# Fitting a nanobody to a Bythopirellula carboxypeptidase regulatory-like domain

How does a binder grip a surface made mostly of charges, small polar groups and backbone? The target, a carboxypeptidase regulatory-like domain-containing protein from Bythopirellula, offers a few hydrophobic side chains on its strands, bordered by acidic loops. Any polar group buried here gives up water and needs a new partner.

The target sequence is: MVAAILTASCGGCGSSDRSVVTGHVIRADGSPLALARVIAVSSDGDKTAYASTDTDGSYEITLGSEARGIPPGTYSVYLIEDRGVEEGKMKRTIAKKYTDPNTSGLSIDVVAGESKVFDITTDPP

The starting nanobody is: QVQLVESGGGLVQAGGSLRLSCAASGFTDSNYFVYWYRQAPGKEREWVAAIKWSSGGSEYADSVKGRFTISRDNAKNTVYLQMNSLKPEDTAVYYCYVTTPYEYWGQGTQVTVSA

A model of the two together, with the target as the first chain:
Amino acid sequence: MVAAILTASCGGCGSSDRSVVTGHVIRADGSPLALARVIAVSSDGDKTAYASTDTDGSYEITLGSEARGIPPGTYSVYLIEDRGVEEGKMKRTIAKKYTDPNTSGLSIDVVAGESKVFDITTDPP
Amino acid sequence: QVQLVESGGGLVQAGGSLRLSCAASGFTDSNYFVYWYRQAPGKEREWVAAIKWSSGGSEYADSVKGRFTISRDNAKNTVYLQMNSLKPEDTAVYYCYVTTPYEYWGQGTQVTVSA
């Protein structure tokens, strides 16, 4: 990699070094995982990006700012189902391993200036 | 920075209606759900409904489908829960909730449905 490109000297030019990350979260049976958070933690632990899945399972990850996209880097991904308790009963619809970034097996490599689609198919509980 | 203020609770007869409001401020983007939860005496807090702020996509717990409607007013940064055909079983404190990914809960508004 040419050093001048890496130095793209504009370390403060946020938008030019961000990439949009989108995708769908779908269960093994083809049903969408709605009402869930997709949480991406950078490998240095410095950044936490997130999205909430829509009714069709779609999401777009952000850092919680109005600017789109997230910085380049490697992110460990995990999922949280936000329904929790319904009618007095705890509900889990995906495998427990997805609830922890260290066990989920999900990772995104984000490259500057390149939009990414990251589709997730989950195992059952 | 995020503040959630519920209002609109009260006492109503079974079969009646109430509209709850959740006024929200301090949002930094639109890429999350606003939720209603409720907690009846002696029970765990349970999910009722949710709306995705950006799209208006909504979901409901089975116990309220067809009776409750969640909606939003973008100009007022407010989410509503229209509760129709109320039953005594709907008696609870109703909470507004958001996560980004920090959790924010409102203080709750009491709904009491008399037989």

All structures and outcomes here are computed predictions, and real binding may differ. Numbering is sequential along each chain, with no antibody scheme. Each design edits the reference, the best nanobody so far.

1. The edits are lysine 52 to glycine, serine 55 to histidine, threonine 99 to leucine and threonine 100 to serine. The first two original residues contact target Asp54, while the threonines meet target Arg37 and Tyr50. Predicted binding is greatly reduced. No reliable complex emerges, so the loss cannot be traced to one edit.

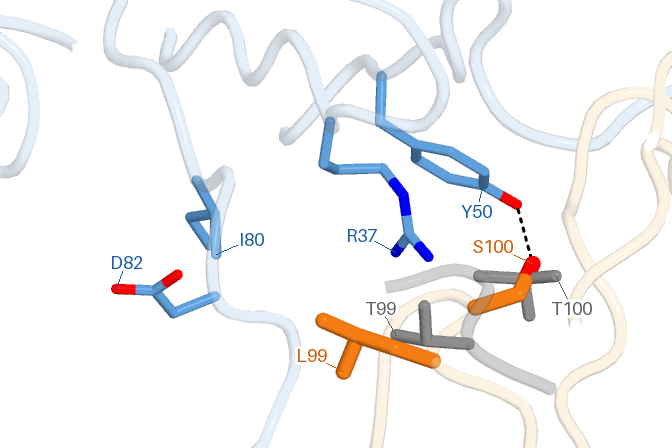
Threonine 99 to leucine and threonine 100 to serine near target Arg37 and Tyr50, with old side chains gray, new ones orange and target residues blue. Each close-up shows one of several predicted models, with close polar atoms joined by dashes; the description keeps to bonds found in a majority of the models.

2. This design changes threonine 28 to leucine, phenylalanine 33 to tyrosine, serine 58 to proline and glutamate 59 to aspartate. Binder Thr28 hydrogen-bonds to the target Gly64 backbone, Phe33 lies against target Leu35, and Glu59 pairs with target Arg83. The design ranks far lower. Its placement is uncertain; proline may distort the binder's backbone.

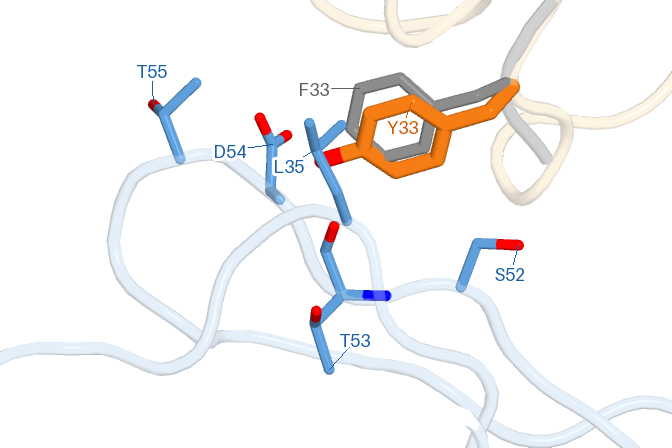
Phenylalanine 33 to tyrosine, overlaid on the earlier pose beside target Leu35 and Asp54.

3. Next come threonine 28 to asparagine and tyrosine 102 to valine. Only the threonine has a steady partner, target Gly64. Predicted binding is essentially unchanged, and the reference stays. The Gly64 bond disappears while binder Pro101 gains contact with target Thr48, suggesting that this bond is dispensable or compensated here.

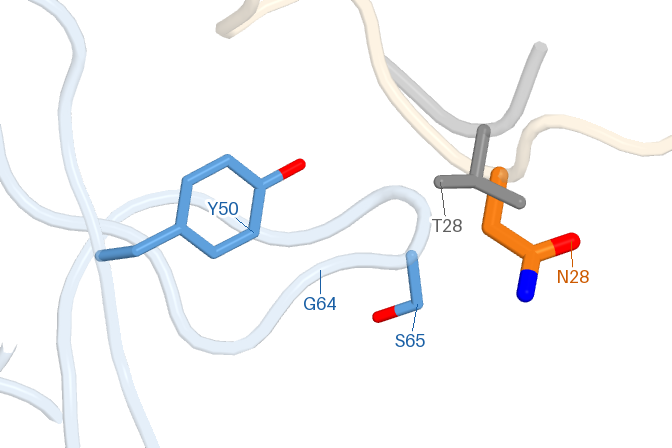
Threonine 28 to asparagine near target Gly64 and Ser65.

4. The edits are phenylalanine 33 to alanine, tyrosine 35 to arginine, lysine 52 to serine and tyrosine 102 to valine. Binder Phe33 covers target Leu35 and Asp54, Tyr35 hydrogen-bonds to target Asp82, and Lys52 to the target Ser52 backbone. The modelled interface improves greatly, and this becomes the reference. Binder Arg35 forms a salt bridge with target Asp82 and bonds to the target Leu35 backbone, despite nearby target Arg37. Binder Asn31 gains bonds to the backbone of target Tyr50 and Ser52. Charge pairing and reduced bulk may both help, though neither is isolated.

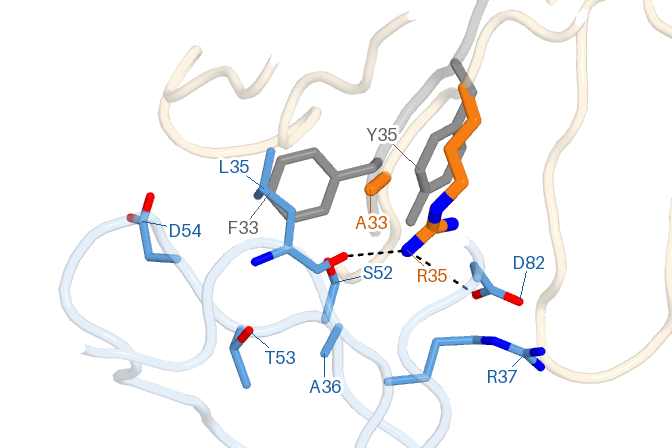
Tyrosine 35 to arginine and phenylalanine 33 to alanine among target Leu35, Arg37 and Asp82.

5. Here the edits are glycine 57 to histidine and glutamate 59 to valine. The glycine grazes target Asp54 and Thr55; the glutamate rests on target Ala34 and Leu35. The design ranks much lower. Binder His57 hydrogen-bonds to target Asp54 and Thr55, but the framework loses bonds to target Val85 and Glu87. A local gain apparently disturbs the fit elsewhere.

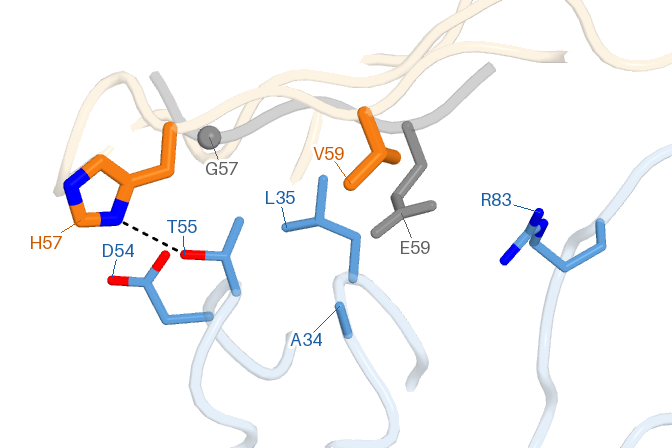
Glycine 57 to histidine and glutamate 59 to valine beside target Leu35, Asp54 and Thr55.

6. This design changes tyrosine 32 to tryptophan and threonine 99 to glycine. The tyrosine brushes target Ser52, and the threonine hydrogen-bonds to target Arg37. Predicted binding is improved, and both edits enter the reference. Neither new residue makes much contact, but binder Tyr97 now bonds to target Arg37, and binder Arg35 to the target Asp82 backbone. Binder Asp29 trades a bond to target Thr62 for contact with target Ser65. The benefit seems indirect, perhaps from giving neighbours room.

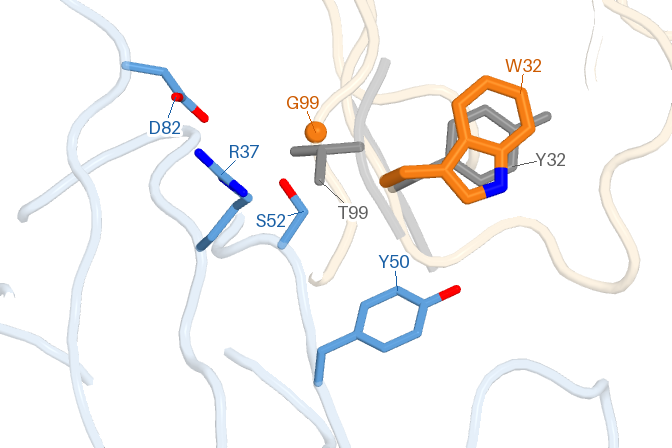
Threonine 99 to glycine and tyrosine 32 to tryptophan near target Arg37, Tyr50 and Ser52.

7. The edits are threonine 28 to lysine, aspartate 29 to tyrosine, isoleucine 51 to tryptophan and glycine 99 to aspartate. Binder Thr28 and Asp29 hold the loop at target Gly64; the others make only glancing contact. Predicted binding is sharply reduced. The complex is too uncertain to interpret, though tryptophan could crowd the nanobody's own fold.

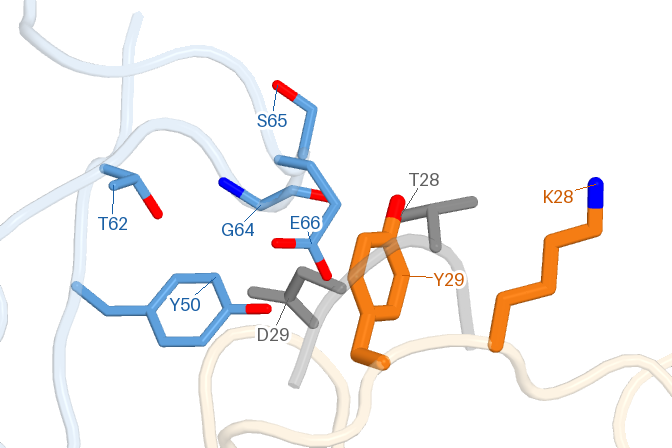
Aspartate 29 to tyrosine and threonine 28 to lysine, overlaid on the earlier pose near target Gly64 and Ser65.

8. This design combines asparagine 31 to glycine, arginine 35 to tyrosine, serine 52 to leucine and glutamate 103 to aspartate. Binder Asn31 bonds to target backbone, while Arg35 and Glu103 pair with target Asp82 and Arg37, respectively. The modelled interface deteriorates markedly. Binder Asp103 keeps its salt bridge, but neutral Tyr35 cannot, and Gly31 bonds only to target Ser52. These losses probably outweigh the leucine's added packing.

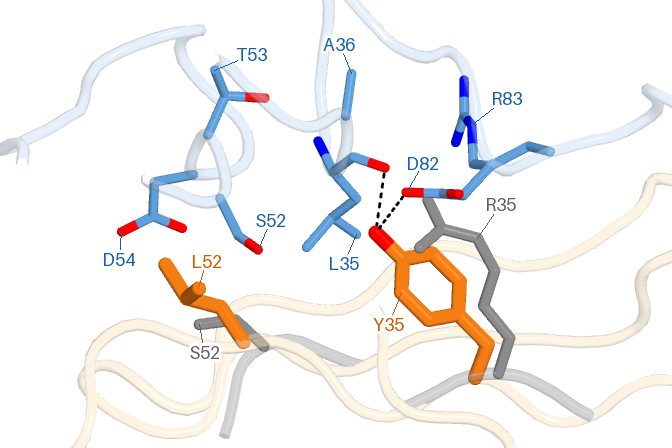
Arginine 35 to tyrosine and serine 52 to leucine near target Leu35, Asp54 and Asp82.

9. Next are aspartate 29 to asparagine and tyrosine 97 to phenylalanine. The aspartate hydrogen-bonds to target Tyr50, the tyrosine to target Arg37 and Asp82. This design is predicted to bind worse. The asparagine bonds to target Gly64 instead, and the phenylalanine, lacking a hydroxyl, keeps only its packing on target Asp82. Either loss could matter.

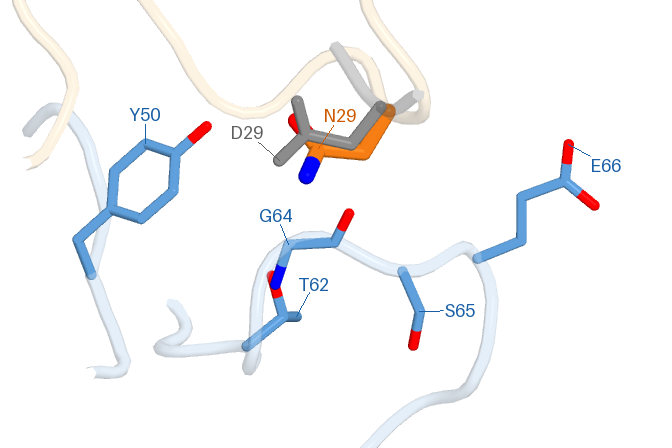
Aspartate 29 to asparagine beside target Tyr50 and Gly64.

10. The edits are aspartate 29 to glutamate, serine 52 to threonine, serine 55 to glycine and glycine 57 to alanine. Binder Asp29 and Ser55 bond to target Tyr50 and Asp54, respectively. The design ranks far lower. Both bonds vanish, and the threonine and alanine, now against target Leu35 and Thr55, seem unable to compensate. Preserving a charge need not preserve its geometry.

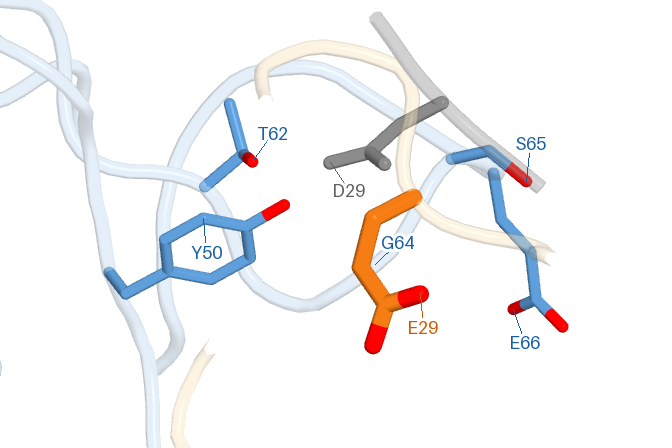
Aspartate 29 to glutamate near target Tyr50 and Ser65.

11. This design changes aspartate 29 to phenylalanine, isoleucine 51 to threonine, serine 52 to asparagine and tyrosine 97 to lysine. The aspartate engages target Tyr50, and the tyrosine bridges target Arg37 and Asp82. Predicted binding is strongly reduced. No dependable arrangement is found, possibly because two polar attachments go at once.

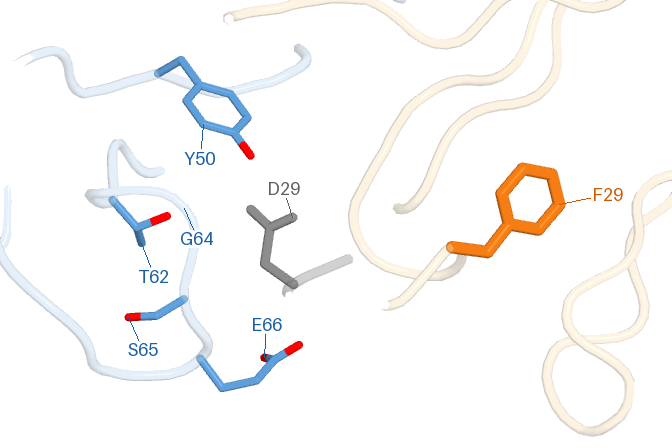
Aspartate 29 to phenylalanine, overlaid on the earlier pose near target Tyr50 and Ser65.

12. Here the edits are arginine 35 to threonine, serine 55 to aspartate, glycine 99 to leucine and threonine 100 to asparagine. The originals meet target Asp82, Asp54, Arg37 and Tyr50, respectively. The design ranks much lower. Its contacts cannot be assigned, but losing the salt bridge and placing an acid near target Asp54 are plausible costs.

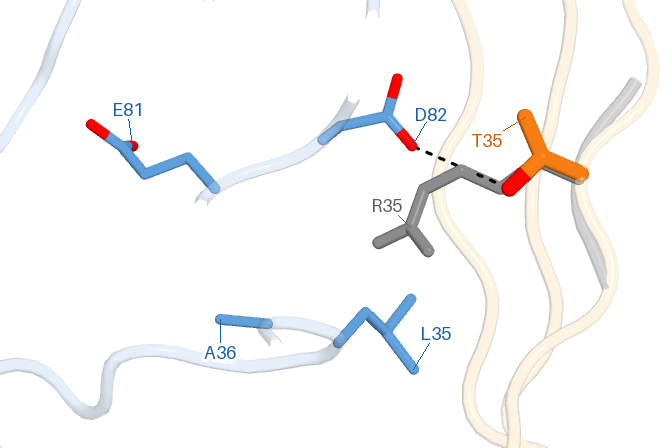
Arginine 35 to threonine near target Glu81 and Asp82.

13. The edits are aspartate 29 to serine and serine 30 to isoleucine. Binder Asp29 touches target Tyr50, Gly64 and Ser65, while Ser30 skims target Glu66. The modelled interface deteriorates greatly. Neither replacement holds a contact, and binder Asn31 loses two bonds to target backbone, suggesting that this stretch of CDR1 works as a unit.

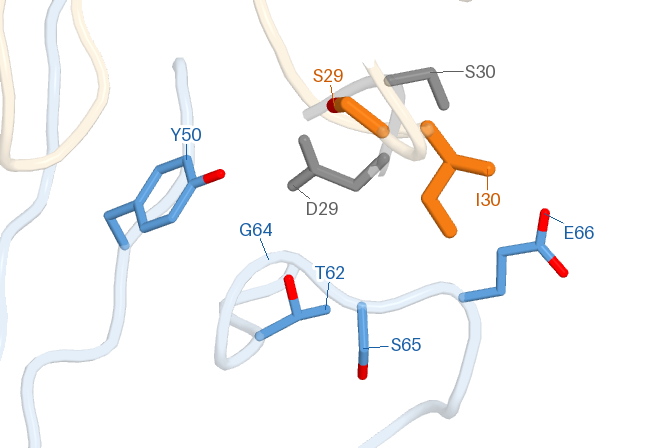
Aspartate 29 to serine and serine 30 to isoleucine near target Tyr50, Ser65 and Glu66.

14. This design pairs tryptophan 32 to aspartate with glycine 57 to tryptophan. The originals lightly touch the target, around its Tyr50 and Asp54, respectively. It is predicted to bind far worse. With no trustworthy complex, contacts cannot explain the result.

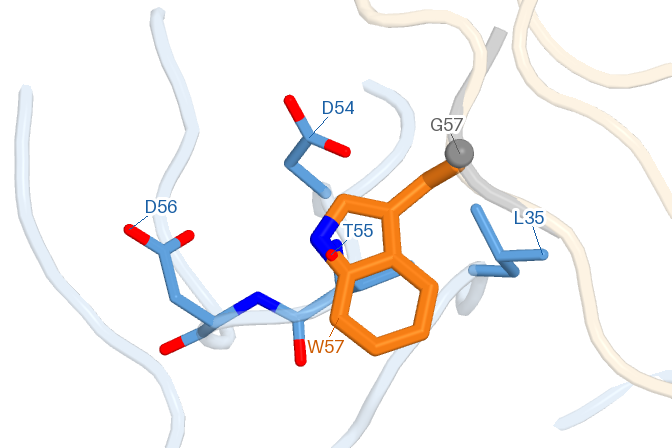
Glycine 57 to tryptophan, overlaid on the earlier pose beside target Asp54 and Thr55.

15. Next are isoleucine 51 to valine and glycine 99 to tyrosine, at positions that graze target Leu35 and Arg37. Predicted binding is reduced. The tyrosine lies against target Arg37, Ile39 and Tyr50, but binder Asn31 loses contacts with target Tyr50 and Ala51. The ring may displace CDR1.

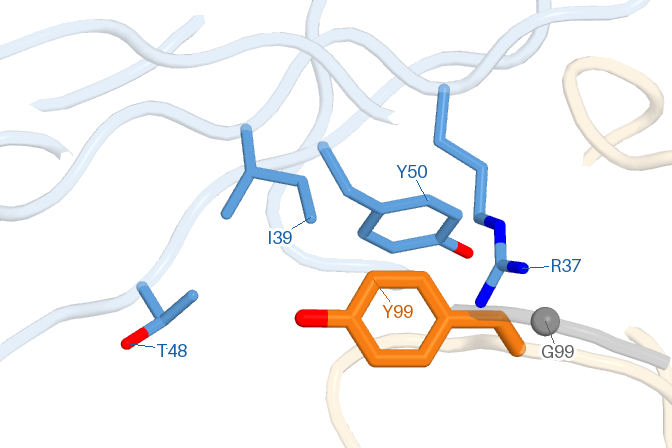
Glycine 99 to tyrosine among target Arg37, Ile39 and Tyr50.

16. The edits are threonine 28 to leucine and proline 101 to tyrosine. The threonine bonds to target Gly64; the proline rests on target Thr48 and Tyr50. The design ranks far lower. Tyrosine keeps the proline's partners, but leucine finds none, and binder Asp29 and Asn31 lose contacts. A loosened CDR1 is the likely cause, through either edit.

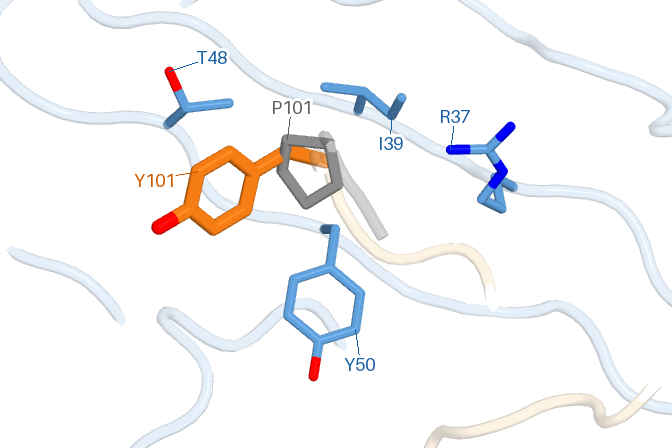
Proline 101 to tyrosine beside target Thr48 and Tyr50.

17. This design changes threonine 28 to isoleucine, serine 30 to arginine, alanine 33 to leucine and tyrosine 97 to isoleucine. The threonine and tyrosine supply bonds to target Gly64, Arg37 and Asp82. Predicted binding is greatly reduced. Of the replacements, only leucine makes steady contact, with target Leu35, Ala36 and Ser52. Binder Arg35 also loses two backbone partners, perhaps through crowding.

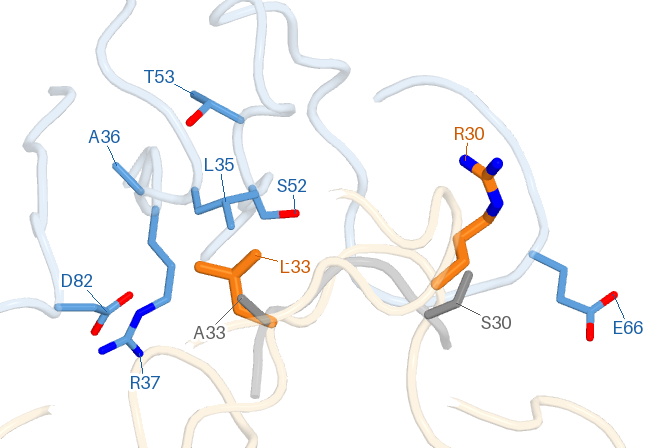
Alanine 33 to leucine and serine 30 to arginine with target Leu35, Ser52 and Glu66.

18. Here the edits are asparagine 31 to aspartate and tyrosine 97 to leucine. The asparagine bonds to the backbone of target Tyr50, Ser52 and Glu60; the tyrosine engages target Arg37 and Asp82. The modelled interface deteriorates severely. All these bonds disappear, probably because neither charged aspartate nor leucine has a side-chain hydrogen-bond donor.

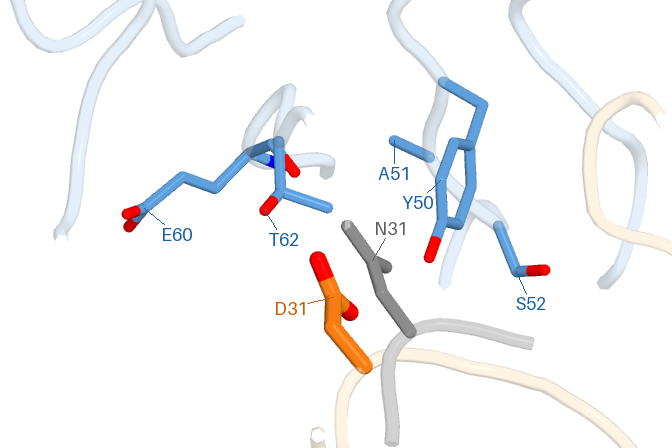
Asparagine 31 to aspartate near target Tyr50, Ser52 and Glu60.

19. The edits are threonine 28 to valine, alanine 33 to valine, arginine 35 to tyrosine and glycine 99 to serine. The threonine holds target Gly64, and the arginine target Asp82. The design is predicted to bind much worse. Binder Val33 and Ser99 add packing and Tyr35 still hydrogen-bonds, but this apparently cannot replace the salt bridge and the Gly64 bond.

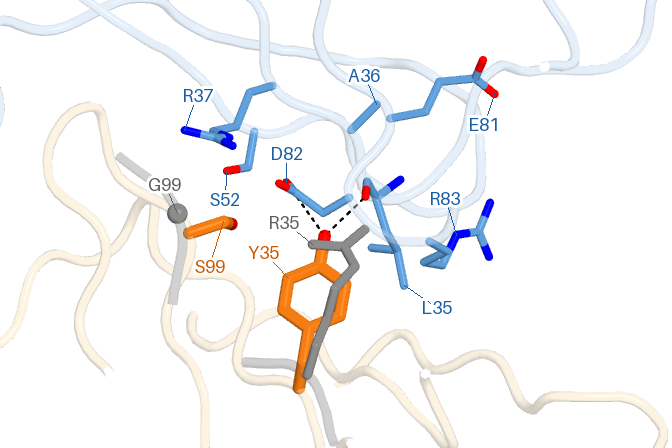
Arginine 35 to tyrosine and glycine 99 to serine near target Arg37, Asp82 and Arg83.

Design 6 is the best overall, ranking far above the start with a confidently predicted interface. It carries tyrosine 32 to tryptophan, phenylalanine 33 to alanine, tyrosine 35 to arginine, lysine 52 to serine, threonine 99 to glycine and tyrosine 102 to valine.

Its sequence is: QVQLVESGGGLVQAGGSLRLSCAASGFTDSNWAVRWYRQAPGKEREWVAAISWSSGGSEYADSVKGRFTISRDNAKNTVYLQMNSLKPEDTAVYYCYVGTPVEYWGQGTQVTVSA

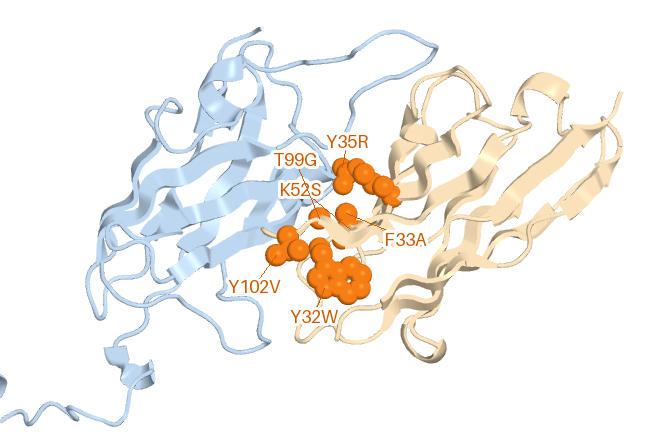
The final complex, with the target pale blue, the binder pale orange and side chains that differ from the start as orange spheres.

The predictions favor precisely placed polar groups. On the binder, that means arginine at 35 for target Asp82 and nearby backbone, asparagine at 31 for the strand backbone, aspartate at 29 for target Tyr50, and tyrosine at 97 between target Arg37 and Asp82. Binder Thr28, Ser55 and Glu103 add polar support, Thr100 and Pro101 cover target Tyr50, and framework Glu46 and Trp47 hold the loop around target Val85.

Since the edits came in groups, each preference is an inference. Together, the predictions favor keeping binder positions 33, 52, 57 and 99 small, and avoiding edits that remove the salt bridge, unsettle CDR1 or trade hydrogen bonds for hydrophobic bulk.